Scientist: The target is an Hpt domain-containing protein from a Bacteroidales bacterium: MNRKFKYVKLSYLKELSEESNDFIAEMINIFIRQVPVYITNMNKYLKDRNYEALNREAHTAKSSAMVFNMEETAEILKEIELTANDNNRNSISALISKAGNELNLACRELTDYLSEITNS

The starting antibody Fv, with heavy (H:) and light (L:) chains each numbered sequentially, is: VH: QVQLQESGAELMKPGASVKLSCKTSGYDFIIYFMEWLKQRPGHGLEWVGEIFKFHDFVKYNEKFKGRATFTADTSSNMAYMQLSSLTTEDSAIYYCARDDTTGVYAMDYWGQGTSVTVSS VL: DIVMTQSPSSLSVSAGEKVTLSCKSSQSLYFSFLGLRLLAWYQQKPGQAPKLLIYGADNRASGVPDRFTGSGSGTDFTLTISSVQAEDLAVYYCQNSRFWHVTFGAGTKLELK

Predicted starting complex, target first:
């Protein structure tokens, strides 16, 4: 069974789970539920100029992305976390869109993987 | 505001199929999980499964796999559950419910329920 | 599947009394990676759909009176109603969602004397 992941690597999650499909499925399920929340909240906090909340949300999203070894996405989220302010709102909005798109594409990859490990 | 309106009561014969509907309003249907639940008198609540239209994702409780089918029409904000090969044990109230965007299975809005009666 | 055991199955109390409802799971509901307890409580009044009371074991849902308190960890959870009101007559269900599978307890029926 070959999986082609563009955004995700499962090596860390598989090591943590000791290759348990039930644990992996649970982690993936929680991630795909949380990604829309991360994107919605980051956009809301930016709109509201609430940079403290934006930084916390970006940090949480980054931590979740790192479980799936999404290194490039995590760097985008780290930049949002560390740099967002009133002087760069358009730039930060673009970063949220980019990270959000990558997170959503990762979710599609993971959803396909879930179908394979839960339907066999 | 947030509302889930379910279809009307169904009287069915064993072996038939039924299709229940859930019309949503007041929120973005696509980005929330929708749960389907069964409640028989004296048996409490049983999870049938879920649909997440944003990623075209479905998960069925194993007890209903192969008989239950979830679909949705995003243009009309309608979700559907079809249940085939009905028996008297399928006589129940069926709910659709929105899962909270927190990602931890918190069904914060429920439809009013659809009664299905299967009699020989 | 994780089995959820609720006790008592029914309870008859006077208005103003404090009640405690028990929910025990056959496996831990603690999801350590996110520090979450995957346990919710629902209230269902006669002829109505269930209503979310508590999520994450101890967080009150919007609009839920503060007399409702969830607590517990691991496999043992409680719902406490500090001073029962007439409007609290209902069946109370706990819900598990560990391992991507949702299960409910059989419910506790609360009645007033």
């Amino acid at each position: 069974m070959n999986r082609k992941f563009k955004y995700v690597k499962l090596s860390y999650l598989k090591e943590l789970s000791e290759e348990s499909n039930d644990f992996i499925a649970e982690m993936i399920n929680i991630f795909i539920r949380q990604v829309p929340v991360y994107i919605t909240n980051m956009n809301k906090y930016l709109k509201d100029r609430n940079y403290e909340a934006l930084n916390r949300e970006a940090h949480t999203a980054k931590s979740s992305a790192m479980v799936f070894n999404m290194e490039e996405t995590a760097e985008i989220l780290k930049e949002i976390e560390l740099t967002a302010n009133d002087n760069n709102r358009n730039s930060i909005s673009a970063l949220i869109s980019k990270a959000g798109n990558e997170l959503n594409l990762a979710c599609r990859e993971l959803t396909d993987y879930l179908s394979e490990i839960t339907n066999s | 505001q947030v509302q889930l309106q379910e279809s009307g009561a169904e009287l069915m014969k064993p072996g038939a199929s039924v299709k229940l509907s859930c019309k949503t309003s007041g929120y973005d249907f696509i980005i929330y999980f929708m749960e389907w639940l069964k409640q028989r008198p004296g048996h409490g609540l049983e999870w049938v499964g879920e649909i997440f239209k944003f990623h075209d994702f479905v998960k069925y409780n194993e007890k209903f796999k192969g008989r239950a089918t979830f679909t949705a029409d995003t243009s009309s904000n309608m979700a559907y559950m079809q249940l085939s090969s009905l028996t008297t044990e399928d006589s129940a109230i069926y709910y659709c419910a929105r899962d909270d965007t927190t990602g931890v299975y918190a069904m914060d809005y429920w439809g009013q329920g659809t009664s299905v009666t299967v009699s020989s | 599947d994780i089995v959820m055991t609720q006790s008592p199955s029914s309870l008859s109390v006077s208005a103003g009394e404090k009640v405690t409802l028990s929910c025990k799971s056959s496996q831990s509901l603690y999801f350590s990676f996110l520090g979450l307890r995957l346990l919710a409580w629902y209230q269902q009044k006669p002829g109505q759909a269930p209503k979310l009371l508590i999520y994450g074991a101890d967080n009150r849902a919007s609009g839920v009176p503060d007399r409702f308190t969830g607590s517990g960890s691991g496999t043992d959870f409680t719902l406490t109603i500090s001073s029962v009101q007439a409007e609290d007559l209902a069946v109370y269900y706990c819900q598990n969602s560990r391992f991507w599978h949702v299960t409910f307890g059989a419910g506790t029926k609360l009645e007033l004397k």

Every structure and binding effect we discuss is predicted by computation, not measured.

What does H:F57Y do in CDR-H2, where the phenylalanine rests against the target's T111 and L114?

Colleague: Predicted affinity is about the same, so the parent sequence stays. Tyrosine keeps T111 but loses L114, a contact that seems dispensable here.

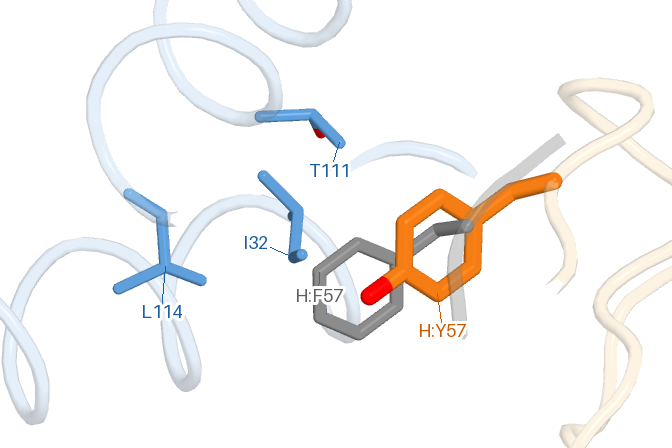
H:F57Y beside target residues I32, T111 and L114, with the old side chain gray, the new one orange and the target's residues blue. The close-ups each come from a single predicted structure, whose polar contacts are dashed; the text counts only contacts that most of the models share.

Scientist: L:F31 in CDR-L1 lies against the target's F23, E26, M27 and I30. What about L:F31Y?

Colleague: Predicted affinity is far lower, and the replacement is dropped. The mutant has no reliable modelled pose, so its contacts are unknown. This largely nonpolar patch may have no place for a hydroxyl.

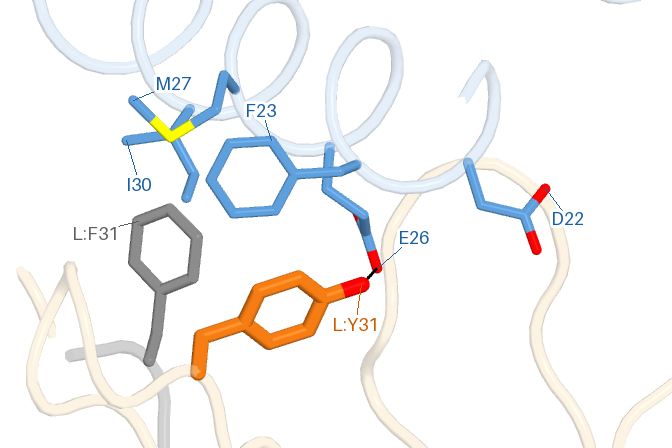
L:F31Y with target residues D22, F23, E26, M27 and I30.

Scientist: And H:F33L, replacing a CDR-H1 ring that touches the target's I32 and R33?

Colleague: That leaves predicted affinity essentially unchanged, and it isn't kept. Leucine holds R33 but gives up I32. Elsewhere, H:I31 reaches the target's T40 and L:F99 loses a backbone hydrogen bond. A smaller nonpolar side chain apparently suffices.

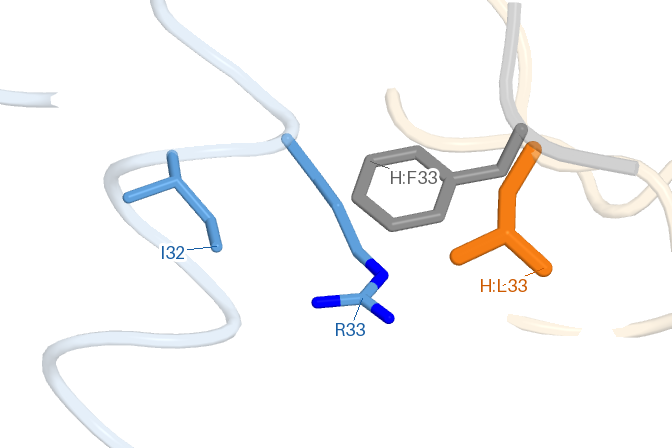
H:F33L with target residues I32 and R33.

Scientist: In CDR-L3, L:W100 meets the target's A25, L114 and T118. How does L:W100H fare?

Colleague: About level in predicted affinity, so tryptophan stays. Histidine retains only A25, suggesting that the larger ring's reach to L114 and T118 adds little.

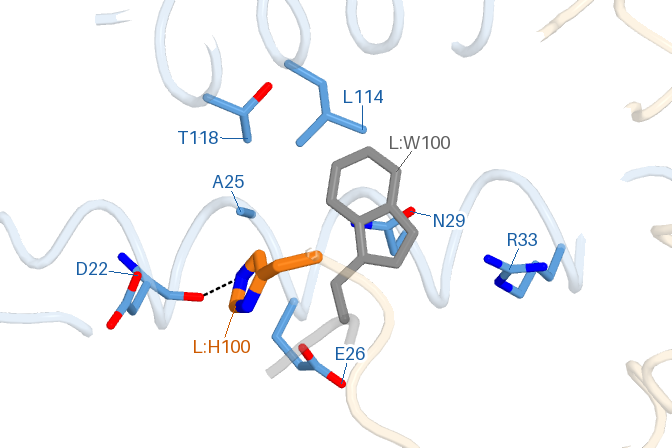
L:W100H with target residues including A25, L114 and T118.

Scientist: Suppose the ring against the target's I32 and R33 gains a hydroxyl, with H:F33Y?

Colleague: The mutant has lower predicted affinity and is set aside. Tyrosine touches only R33, and H:F57 slips off the target's L114. Leucine also lost I32 without penalty, so the added polarity or length is the likelier cause.

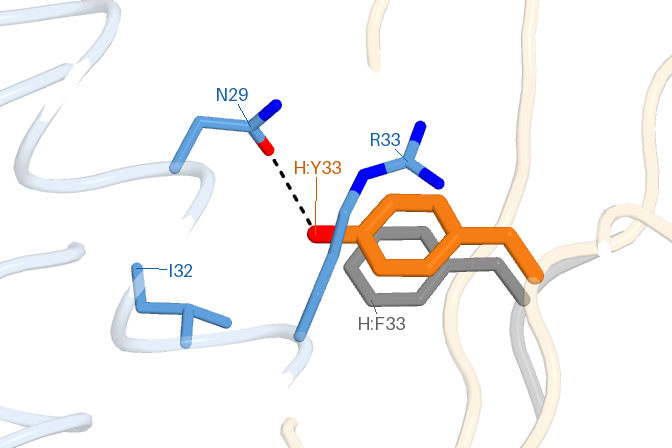
H:F33Y with target residues N29, I32 and R33.

Scientist: H:H55 in CDR-H2 contacts the target's N104 and C107. What happens with H:H55Y?

Colleague: Predicted affinity is higher, and this becomes the parent sequence. Tyrosine keeps both contacts, adds I32, P36 and R108, and hydrogen-bonds to N104. Its longer ring seems to bridge two helical stretches of the target while finding a polar partner.

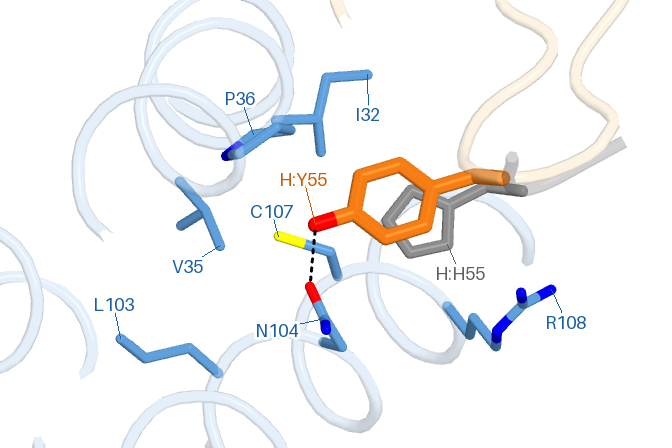
H:H55Y with target residues including I32, P36, N104, C107 and R108.

Scientist: Then what about H:Y55W, given that tyrosine's spread of contacts and its bond to N104?

Colleague: Tryptophan gives lower predicted affinity, so tyrosine remains. It touches the target's P36, N104 and C107 and hydrogen-bonds to the I32 backbone, but loses R108 and the N104 bond. Shape and donor placement probably matter more than bulk.

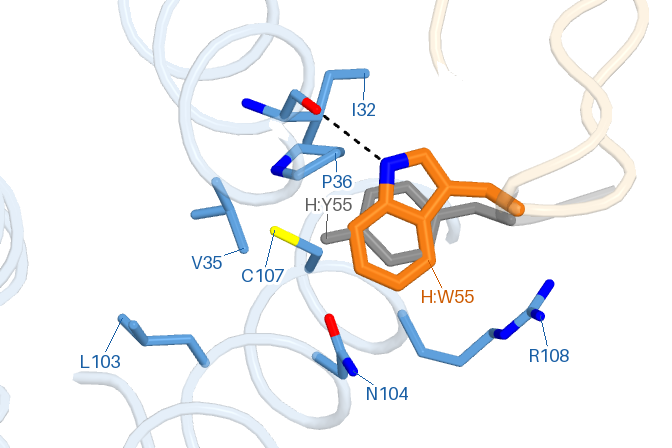
H:Y55W with target residues including I32, P36, N104, C107 and R108.

Scientist: With H:Y55 present, H:F33 still touches the target's I32 and R33. What does H:F33Y do now?

Colleague: Once more, predicted affinity is lower, and phenylalanine stays. Tyrosine again holds only R33. New contacts elsewhere, including a hydrogen bond from H:Y105 to the target's Q34, apparently don't compensate for the hydroxyl.

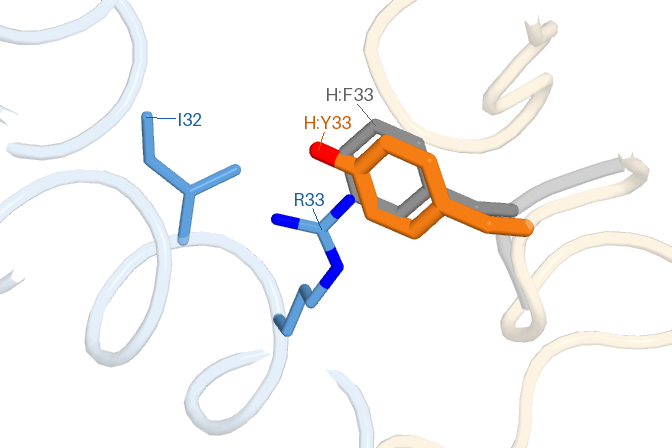
H:F33Y with target residues I32 and R33.

Scientist: And L:F31Y on this parent sequence, where phenylalanine covers the target's F23, E26, M27 and I30?

Colleague: It is lower in predicted affinity and isn't carried forward. Tyrosine merely grazes E26 and leaves the three hydrophobic residues. That supports the idea that this patch resists burying a hydroxyl.

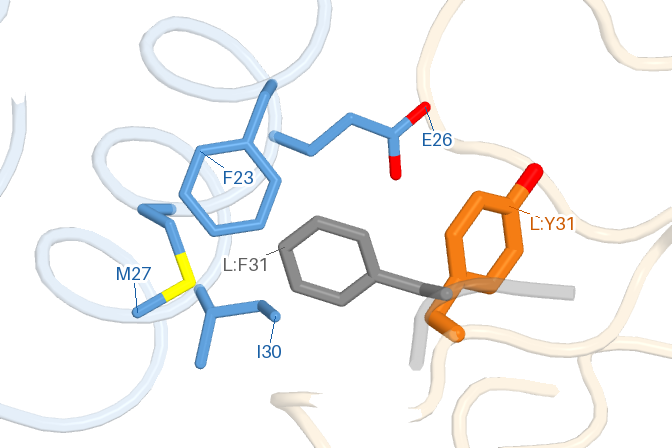
L:F31Y with target residues F23, E26, M27 and I30.

Scientist: L:F99 in CDR-L3 makes a backbone hydrogen bond to the target's E26. What comes of L:F99A?

Colleague: No real change in predicted affinity, so the parent sequence stands. Alanine keeps the bond, which needs no ring, and touches E26 and N29. L:R98 loses its salt bridge to E26, so that pairing may be dispensable or offset by the new contacts.

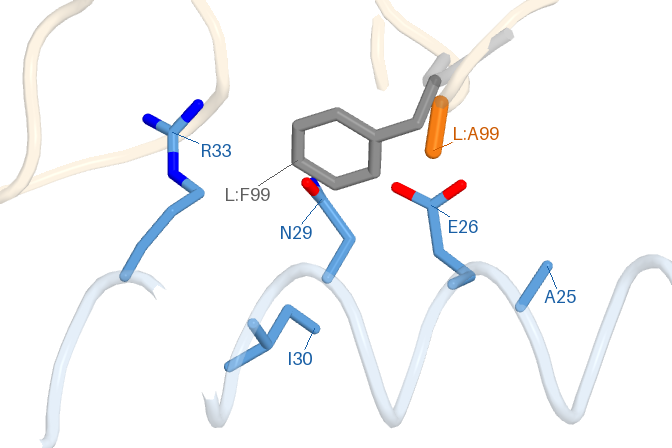
L:F99A with target residues including E26 and N29.

Scientist: In CDR-H2, H:F54 now sits against the target's P36 and N104, with a backbone hydrogen bond to R108. What about H:F54I?

Colleague: Here predicted affinity is higher, and the replacement joins the parent sequence. Isoleucine only brushes R108, while H:Y55 gains the target's T111. A smaller neighbour may let the tyrosine settle, but the contacts don't establish that.

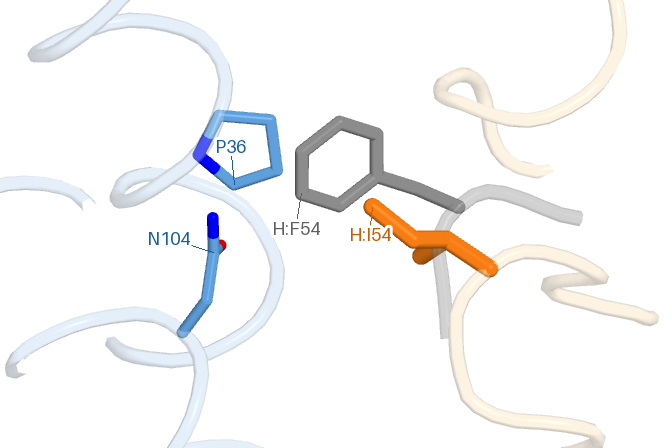
H:F54I with target residues P36 and N104.

Scientist: H:Y55 now hydrogen-bonds to the target's N104 and lies along C107, R108 and T111. How does H:Y55M compare?

Colleague: Far lower predicted affinity, so it is discarded. Methionine retains only C107. Farther away, H:Y105 trades the target's R33 for Q34, and L:W100 loses a hydrogen bond to N29. A flexible chain with neither ring nor hydroxyl probably can't anchor this site.

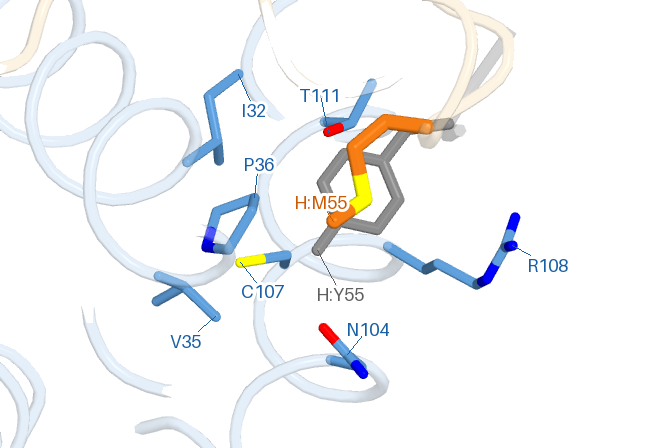
H:Y55M with target residues including N104, C107, R108 and T111.

Scientist: H:F52, in the same loop, makes only glancing contact with the target's I32 and P36. What does H:F52L give?

Colleague: Higher predicted affinity, making this the new parent sequence. Leucine itself just skims I32, but H:F57 gains that residue and H:Y32 reaches the target's V37. Removing an underused ring may let surrounding residues fit closer.

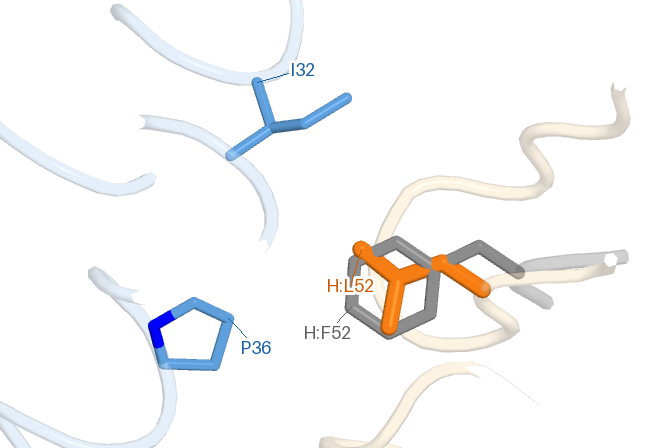
H:F52L with target residues I32 and P36.

Scientist: L:W100 now touches the target's N29 and L114 and hydrogen-bonds to N29. And L:W100T?

Colleague: Predicted affinity holds roughly steady, and tryptophan is retained. Threonine contacts E26 instead, L:F99 picks up N29, and several heavy-chain contacts shift. As with histidine, the large ring looks optional.

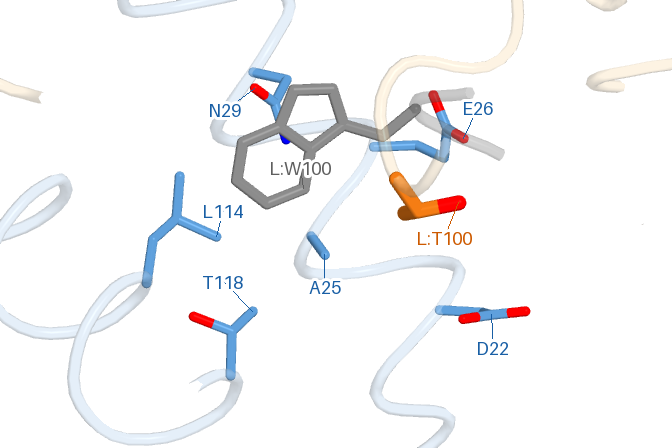
L:W100T with target residues including E26, N29 and L114.

Scientist: Which design comes out best overall?

Colleague: H:F52L+H:F54I+H:H55Y, with a confidently modelled interface and far higher predicted affinity than the start: VH: QVQLQESGAELMKPGASVKLSCKTSGYDFIIYFMEWLKQRPGHGLEWVGEILKIYDFVKYNEKFKGRATFTADTSSNMAYMQLSSLTTEDSAIYYCARDDTTGVYAMDYWGQGTSVTVSS VL: DIVMTQSPSSLSVSAGEKVTLSCKSSQSLYFSFLGLRLLAWYQQKPGQAPKLLIYGADNRASGVPDRFTGSGSGTDFTLTISSVQAEDLAVYYCQNSRFWHVTFGAGTKLELK

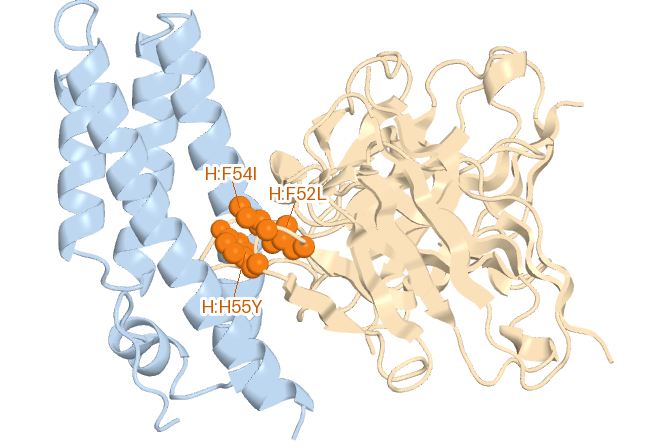
The whole final complex, with the target pale blue, the binder pale orange and side chains that differ from the start as orange spheres.

Scientist: So what does this target want from a binder?

Colleague: The predictions favor tyrosine at H:55, spanning the target's P36, C107, R108 and T111 and hydrogen-bonding to N104. Nearby, they prefer leucine at H:52 and isoleucine at H:54 to phenylalanine. They also favor phenylalanine at L:31 against the patch around F23, M27 and I30, and a nonpolar residue, phenylalanine or leucine, at H:33 beside R33.

In the final model, H:E35, H:E50 and H:D99 form salt bridges with the target's R33, while L:F33 and L:L34 extend the hydrophobic contact, though no mutant tests those positions. H:57, L:99 and L:100 tolerate the replacements tried. The choices to avoid, by these predictions, are tyrosine at L:31 or H:33, and tryptophan or especially methionine at H:55.